# Shaping a nanobody against EngB

Let us begin with a leucine. It lay on a strand of our target, the probable GTP-binding protein EngB from Thioalkalivibrio, and offered its backbone for hydrogen bonding to the CDR3 loop of a nanobody.

The target sequence: MRNPFREAEFVLGAGQLDQLPEDTGAEIAFAGRSNAGKSSALNALCERRALARVGRTPGRTQEINVFRLPPTGRRRLVDLPGYGYAKVSARQRAHWDRLIGDYLRERRSLAGLVLIMDIRHPLTPLDETLLHWLAGQPRTLHVVLTKADKVSRSEADRQLQATRRGLEARGLEATLQTFSALKRKGVDDLRGLLLDWLDAADPEGQTTGAHRAPD

The starting nanobody: QVQLQESGGGLVQPGGSLRLSCAASGFTVSRYPMGWFRQAPGKEREFVAASRGGYSSTNYADSVKGRFTISTDNAKNTVYLQMNSLNSGDTAVYYCAATPFYGLDLSLPSNYVYWGQGTQVTVSS

Computed backbone of the complex, before any changes:
């Protein structure tokens, strides 16, 4: 089975919502605290070394980066600006809050959100702003606990359960997984889930044969 | 509040068929890995079948492959277990289960978070 995410092509960086592509088809957004491993997860998903055109330091970009998925271009990956970078001014933080909040509220083609957290520090106070938005504006949510290679299997299991309980306590419906870009663990599970999301949100955009394999 | 409710159990003769249903509320079945387990008296709960959707394969215990089929109806938010060619070894309470976790071994009951109350299937000679 071919990996359609391998062919992702950068389209643009948007500093404002009205700069995004036409709101048709389906897209998947990626969010997370700076340095949580979002760029590594995107690179692993797409089987690319340097997919995103974001700045050299993860989380320094203030733009929404959009990637198209051929052949139809009806499907997109959206890399949201990282949050919680220590050197962000109050103005930059207010801009981020406005941009991301409006995106989550208004973007009709958004099929779901992948929220990246470092498995060693899930559900940090920096994540709380985004979680608050999600509780008020429900979206399909998948949480990826990255850097699972940095902890024992036992600790990974504990963090997975604790994160689940924390999300439930906040009224959030979510699926979860562990993930290691370094070991390439969890990549196939993530890819399959995201293709299911895109197919549900954009049934006319399904490619023939390859991913409508057995029901 | 997540709830799973099984139905469709009953008494059946060897060689017969039953379809079990698992109606879910409080979450969307198409988004979660789903499994069926069974427990005969005096035995541990054992894996029967699991599904994760279109890109994940369905998995079956060796003892039921070719006879049982897991499927979903997203409009009814319901998971099914079609059981054909039943034999006395299939007599058990059948449980529907769900987990929010991807990437875990779906044959292990400990990886599931939400459980139904079970439905009895009895295959009598």

Every structure and every effect on binding here was computed by a prediction model, and none was measured. Numbering is sequential along each chain, without an antibody scheme. Every residue I name up to 125 is the binder's, and every higher one is the target's. Each trial began from the best design so far, the baseline.

## Trial 1

We began with p.Phe27His, p.Thr28Tyr, p.Pro100Val and p.Phe101Tyr. In CDR1, Phe27 had grazed target Glu173, and the Thr28 backbone had bonded to it. In CDR3, Pro100 and Phe101 had rested against Arg164 and our leucine, Leu176.

Together, the mutations were predicted to weaken binding greatly. No reliable pose emerged, so contacts could not explain why.

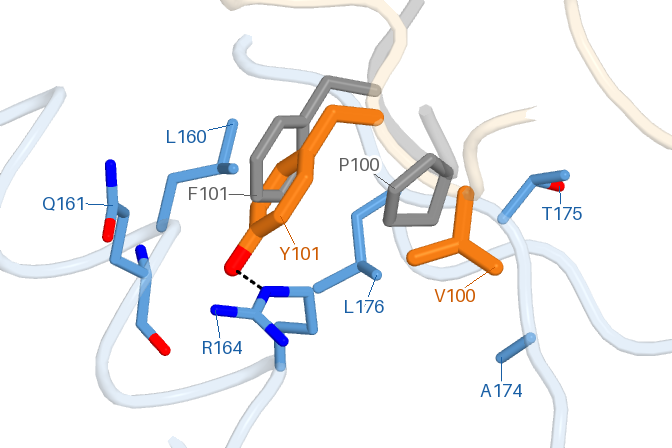
Here are p.Phe101Tyr and p.Pro100Val near Leu160, Arg164 and Leu176, with old side chains gray, new ones orange and target residues blue. These views use one predicted model apiece and draw its polar contacts as dashes; some don't hold up in repeat predictions, and the text doesn't count them.

## Trial 2

Next came p.Arg52Tyr, p.Ser57Asn, p.Tyr102Phe and p.Leu104Gly. In CDR2, Arg52 had formed a salt bridge with target Asp189, while Ser57 was free. Tyr102 had nestled against His142, Thr175 and Leu193, and Leu104 against Leu160.

Of the two designs, the better predicted binder was the baseline, by far. The variant could not be placed confidently, leaving the cause open.

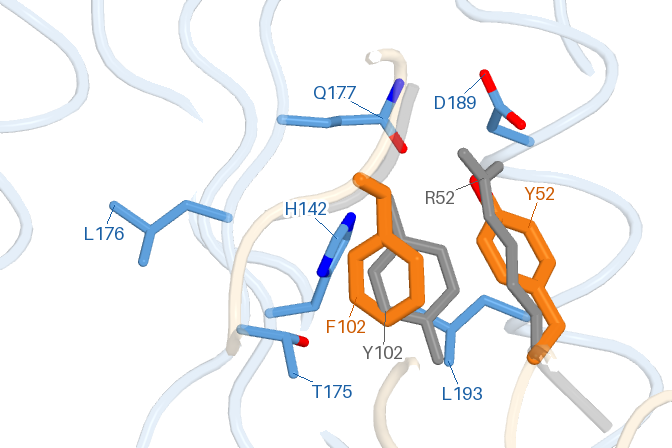
Laid onto the earlier pose, p.Tyr102Phe and p.Arg52Tyr appear near target His142, Asp189 and Leu193.

## Trial 3

This trial paired p.Gly54Thr with p.Pro100Tyr. Both old residues had made backbone hydrogen bonds, Gly54 to target Asp196 and Pro100 to Leu176.

The modelled interface was plausibly less stable. Thr54 added a bond to Asp196 and Tyr100 one to Glu173, but the pose shifted, separating binder Val113 from Arg164 and Tyr114 from Glu168. Perhaps accommodating larger side chains cost more than the new bonds repaid.

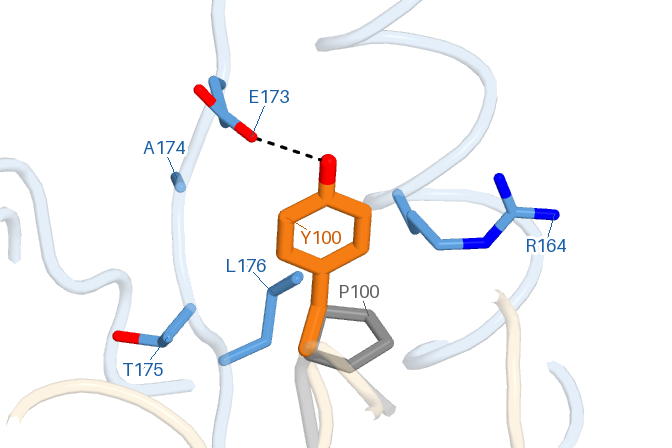
We see p.Pro100Tyr beside target Arg164, Glu173 and Leu176.

## Trial 4

Here p.Arg31Gln accompanied p.Pro100Phe. Arg31 in CDR1 had bonded to target Thr140 and paired with Glu173, while Pro100 had touched Arg164 and Leu176.

This binder was expected to engage the target far less tightly than the baseline. Lost charge or added bulk might have mattered, but there was no trustworthy pose to inspect.

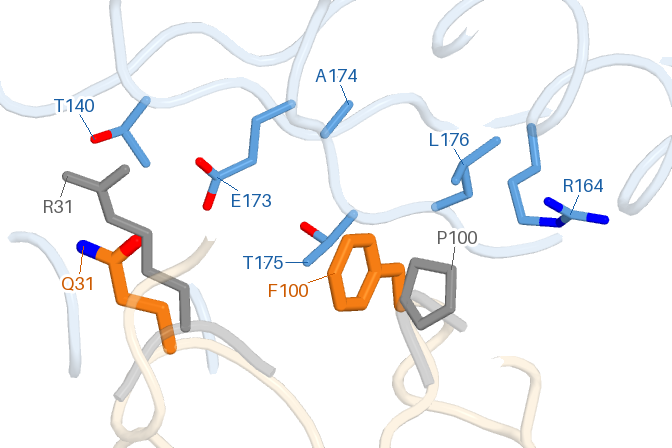
Overlaid on the earlier pose are p.Pro100Phe and p.Arg31Gln, with target Thr140, Arg164 and Glu173.

## Trial 5

The mutations were p.Arg31Lys, p.Gly54Pro, p.Gly103Glu and p.Tyr114His. Arg31, Gly54 and Tyr114 had bonded to target Glu173, Asp196 and Glu168 respectively, and Gly103 had brushed Asp189.

The set appeared to impair predicted binding. Glu103 reached Gln177 and Thr178, and Lys31 kept Thr140, but those bonds to acidic residues vanished, probably outweighing the gain. Proline, remember, has no backbone hydrogen to donate.

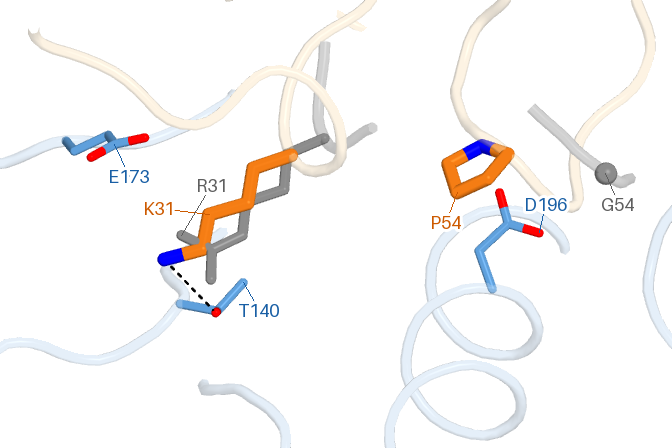
This view shows p.Arg31Lys and p.Gly54Pro with target Thr140, Glu173 and Asp196.

## Trial 6

Now consider p.Tyr32Trp, p.Tyr55Gly, p.Pro100Asn and p.Leu104Tyr. Tyr32 had lain against target Glu173 and Thr175, and Tyr55 along the helix from Gly192 to Asp199. Pro100 had met Leu176, and Leu104 had met Leu160.

These mutations left computed binding about unchanged, so the baseline stayed. Trp32 bonded to Glu173 and Asn100 to the Ala174 backbone, while CDR2 lost its hold on the helix. Gains and losses may have cancelled.

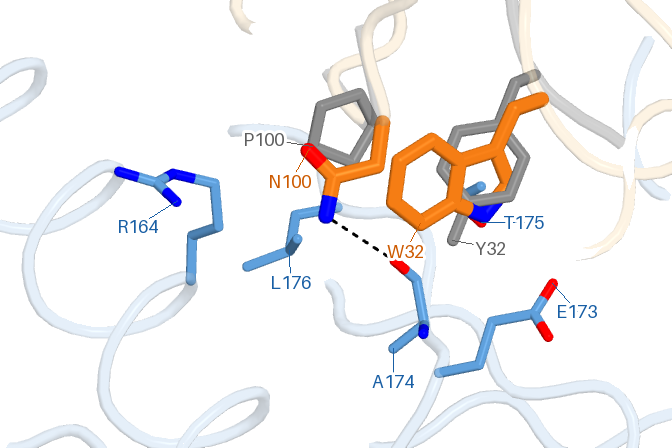
Target Arg164, Glu173 and Ala174 accompany p.Pro100Asn and p.Tyr32Trp.

## Trial 7

Both p.Tyr32Trp and p.Tyr55Gly returned, with p.Ser56Arg and p.Phe101Ile. Ser56 had lacked a steady partner, whereas Phe101 had touched target Leu160, Gln161, Arg164 and Leu176.

Of the two designs, the better predicted binder was the variant, and all four mutations were carried forward. Trp32 kept Thr175, Ile101 kept Leu160, and Gly55 sat free. Arg56 formed salt bridges with Asp196 and Asp199, despite nearby target Arg212. A positive charge plausibly suited this acidic helix, although no mutation was tested alone.

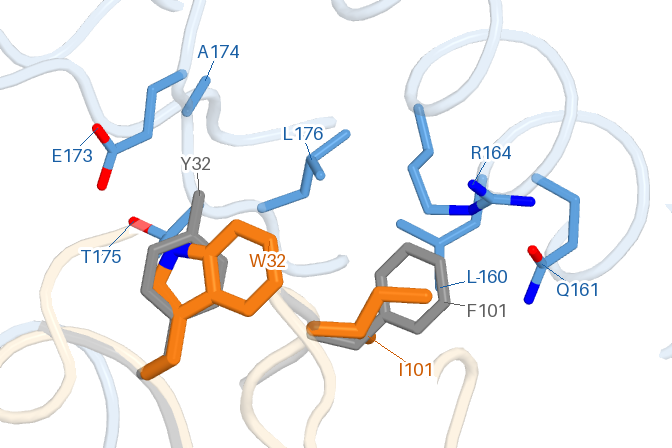
Here p.Phe101Ile and p.Tyr32Trp appear with target Leu160, Arg164 and Thr175.

## Trial 8

Then came p.Arg31Tyr, p.Arg56Met, p.Ser57Tyr and p.Tyr102Trp. Arg31 had bonded to target Thr140, and Arg56 to Asp196 and Asp199. Ser57 was free, and Tyr102 had contacted His142, Thr175 and Leu193.

The predicted interface was plausibly much less stable. Tyr31 lost the hydrogen bond, Met56 lost the salt bridges, Tyr57 found no partner, and Trp102 traded Thr175 for Asp189. Removing polar contacts probably contributed.

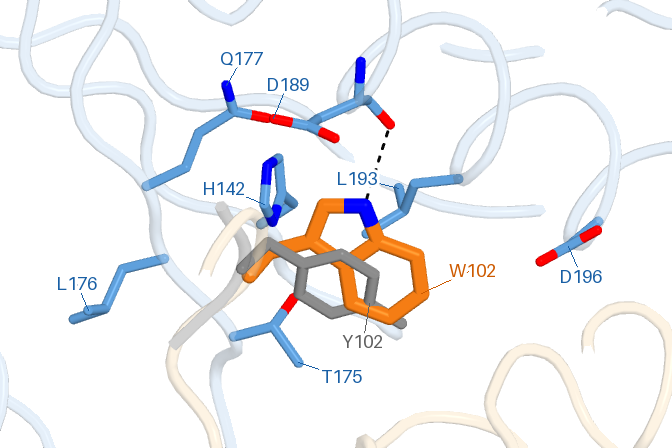
We see p.Tyr102Trp among target His142, Thr175, Asp189 and Leu193.

## Trial 9

This trial combined p.Ser57Arg and p.Pro100Gln. Ser57 still had no partner, and Pro100 leaned on target Arg164 and Leu176.

This binder was predicted to engage the target more tightly, and it became the baseline. Arg57 paired with Asp196 as Arg56 gave up its salt bridges. Gln100 preserved the Leu176 backbone bond and added a hydrogen bond to Glu168, a reach that proline's ring cannot offer. Either mutation, or both, could have helped.

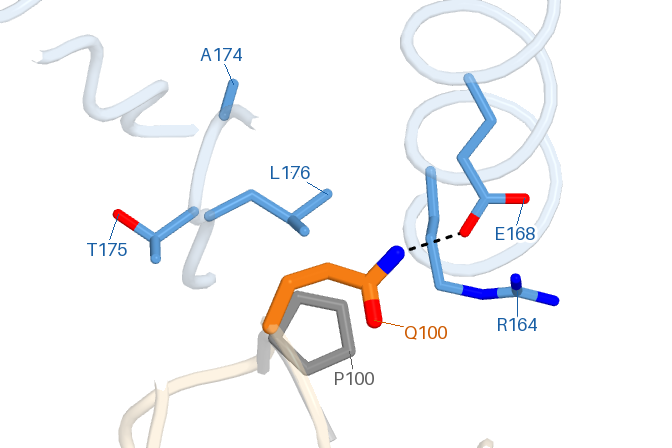
Target Arg164, Glu168 and Leu176 frame p.Pro100Gln.

## Trial 10

Next were p.Arg52Ile, p.Arg56Ser, p.Gln100Asn and p.Leu104Tyr. Arg56 had touched target Asp199 and Ala200, and Gln100 had bonded to Glu168. Arg52 and Leu104 by now made little or no contact.

The set appeared to have no real effect on predicted binding and was not kept. Ser56 bonded to Asp196, Asn100 to the Ala174 backbone and Tyr104 to Asp157, perhaps replacing what was lost.

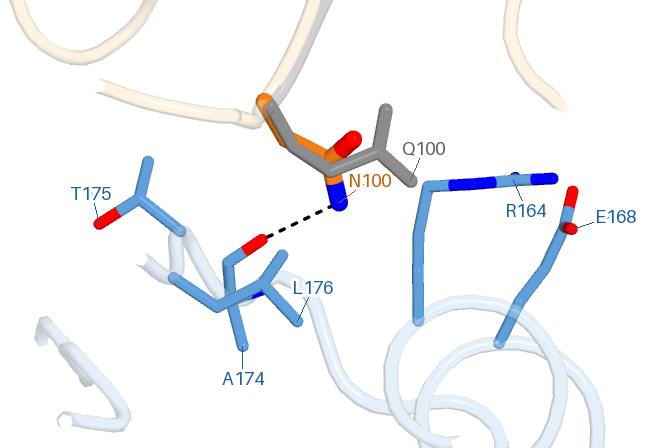
This view shows p.Gln100Asn near target Glu168, Ala174 and Leu176.

## Trial 11

The mutations were p.Thr28Asn, p.Gln100His, p.Ile101Leu and p.Gly103Tyr. Thr28 had bonded to target Glu173 and Gln100 to Glu168. Ile101 had pressed against Leu160, Arg164 and Leu176, and Gly103 had skimmed Asp189.

Together they sharply weakened computed binding. With no dependable pose, the cause remained unexplained.

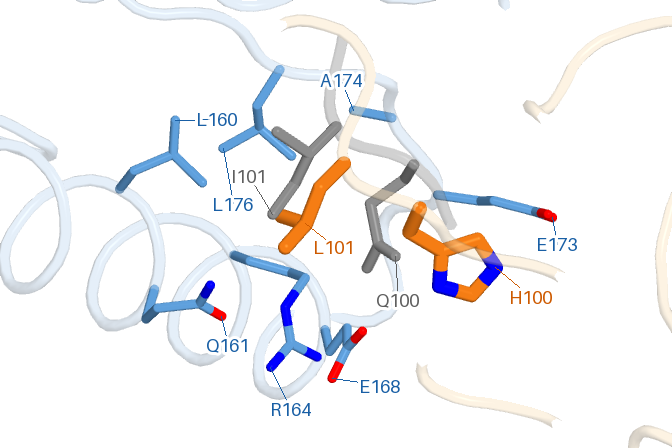
Here are p.Gln100His and p.Ile101Leu with target Leu160, Arg164 and Glu168.

## Trial 12

Now p.Leu104Lys and p.Ser110Glu placed charges at two CDR3 positions that had lacked steady target contacts.

Neither design was clearly the better predicted binder, so the baseline stood. Lys104 formed a salt bridge with Asp157, and Glu110 stayed free. A peripheral bridge may scarcely repay the cost of shedding water.

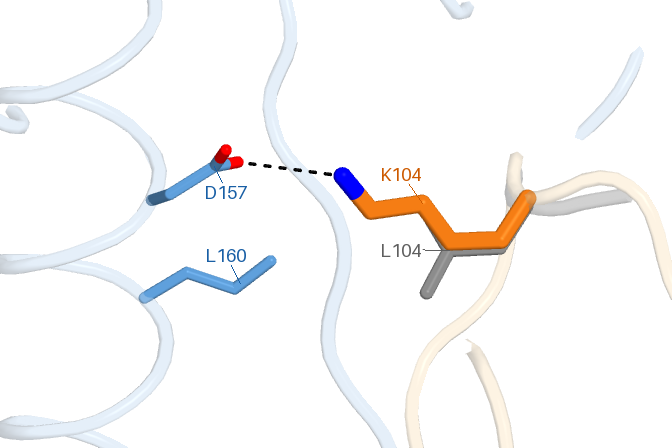
We see p.Leu104Lys beside target Asp157 and Leu160.

## Trial 13

This trial brought p.Arg57Leu, p.Ile101Pro, p.Tyr102Phe and p.Val113Ile. Arg57 had paired with target Asp196. Ile101 had touched Leu160, Tyr102 His142, and Val113 Arg164.

The modelled interface was plausibly far less stable. The three CDR3 replacements kept their packing, but Leu57 lost the salt bridge, and binder Thr28 lost a bond to Glu173. The missing charge was one suspect, the missing tyrosine hydroxyl another.

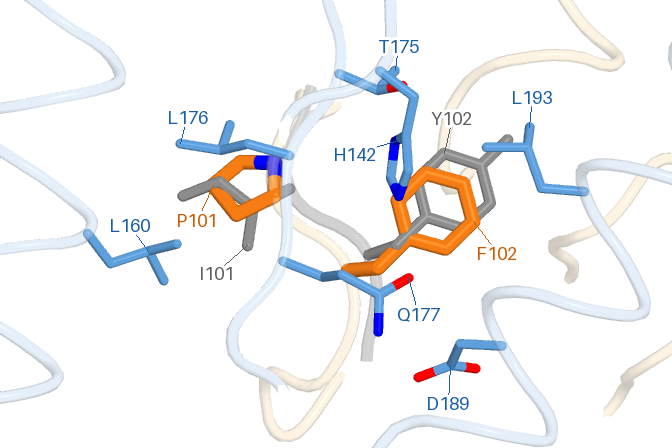
Target His142, Leu160 and Leu193 accompany p.Tyr102Phe and p.Ile101Pro.

## Trial 14

Then came p.Phe27Gln, p.Trp32Lys, p.Arg56Ala and p.Arg57Leu. Both aromatic rings had rested on target Glu173, and both arginines on the acidic helix.

This binder was expected to engage the target much less tightly than the baseline. Gln27 still touched Glu173 and Lys32 formed a salt bridge with it, but Ala56 and Leu57 lost contact. The new bridge apparently could not offset losing the arginines and rings.

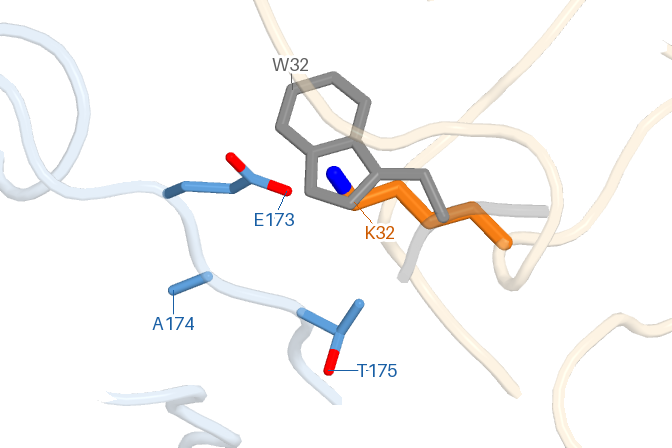
This view shows p.Trp32Lys with target Glu173, Ala174 and Thr175.

## Trial 15

Here p.Gln100Leu joined p.Val113Ala. Both old residues had lain against target Arg164, and Gln100 had also bonded to Glu168.

The pair appeared to impair predicted binding severely. Leu100 kept the Leu176 backbone bond but offered Glu168 no polar group, and Ala113 fell short of Arg164. Either loss could have mattered.

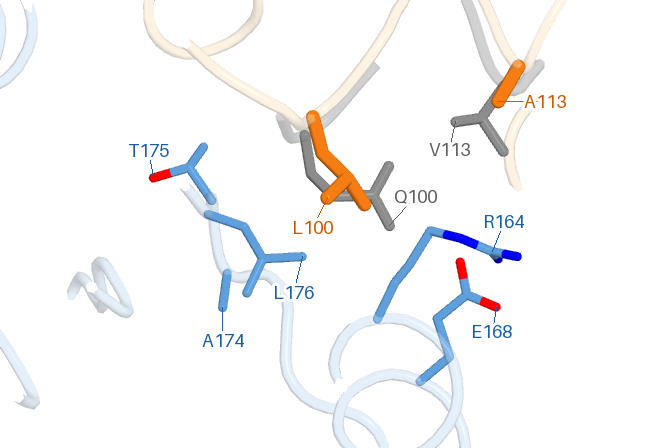
Here p.Gln100Leu and p.Val113Ala appear near target Arg164 and Glu168.

## Trial 16

This trial paired p.Arg56Gly with p.Gln100Pro, restoring the original proline. Arg56 had touched target Asp199 and Ala200, while Gln100 had reached Glu168.

The mutations were predicted to weaken binding. Those contacts disappeared, the pose shifted, and binder Arg57 left Asp196 for Asp215, suggesting that the loops depended on each other for placement.

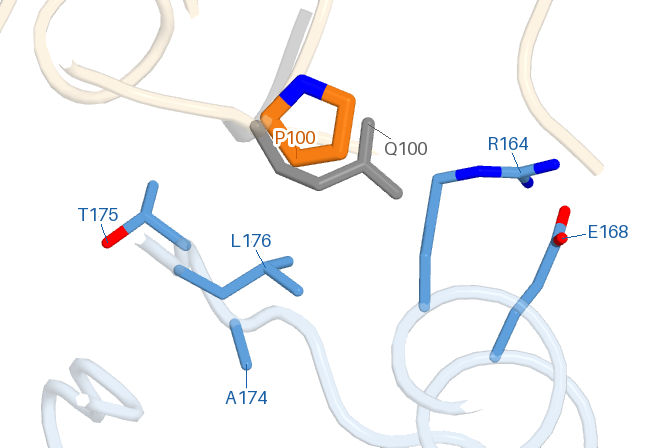
We see p.Gln100Pro beside target Arg164, Glu168 and Leu176.

## What this target wanted

The best design came from trial 9 and was predicted to bind far better than the start. It carried p.Tyr32Trp, p.Tyr55Gly, p.Ser56Arg, p.Ser57Arg, p.Pro100Gln and p.Phe101Ile.

Its sequence: QVQLQESGGGLVQPGGSLRLSCAASGFTVSRWPMGWFRQAPGKEREFVAASRGGGRRTNYADSVKGRFTISTDNAKNTVYLQMNSLNSGDTAVYYCAATQIYGLDLSLPSNYVYWGQGTQVTVSS

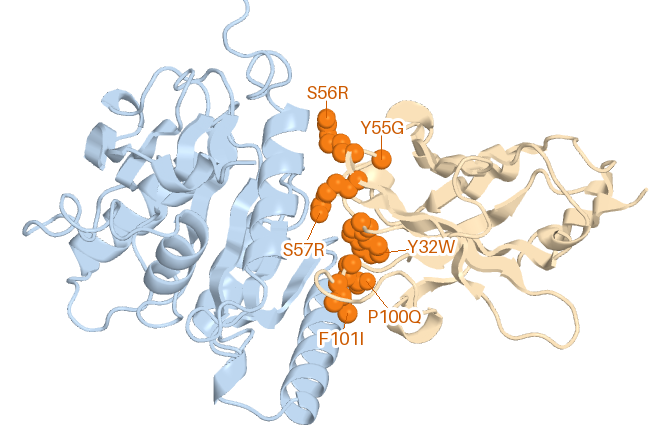
The whole final complex shows the target in pale blue, the binder in pale orange and the changed side chains as orange spheres.

So what should you take away? Mutations always came in groups, so these preferences are inferences. At the centre, the predictions favored CDR3 backbone bonds from positions 100 and 102 to target Leu176. They favored an amide at 100, with glutamine reaching Glu168, a hydrophobic isoleucine at 101 against Leu160, and tyrosine at 102 against His142 and Leu193. Binder Val113 and Tyr114 supported these at Arg164 and Glu168.

On the flanks, the predictions favored Thr28, Arg31 and aromatic rings at 27 and 32 around target Glu173, and a CDR2 arginine facing Asp196. With arginine at 57, serine at 56 seemed tolerable, while new contacts from 104 brought no clear gain.

They disfavored designs that put aromatic side chains, valine or leucine at 100, replaced Tyr102 or Arg31, or exchanged the arginine paired with Asp196 for a hydrophobic residue.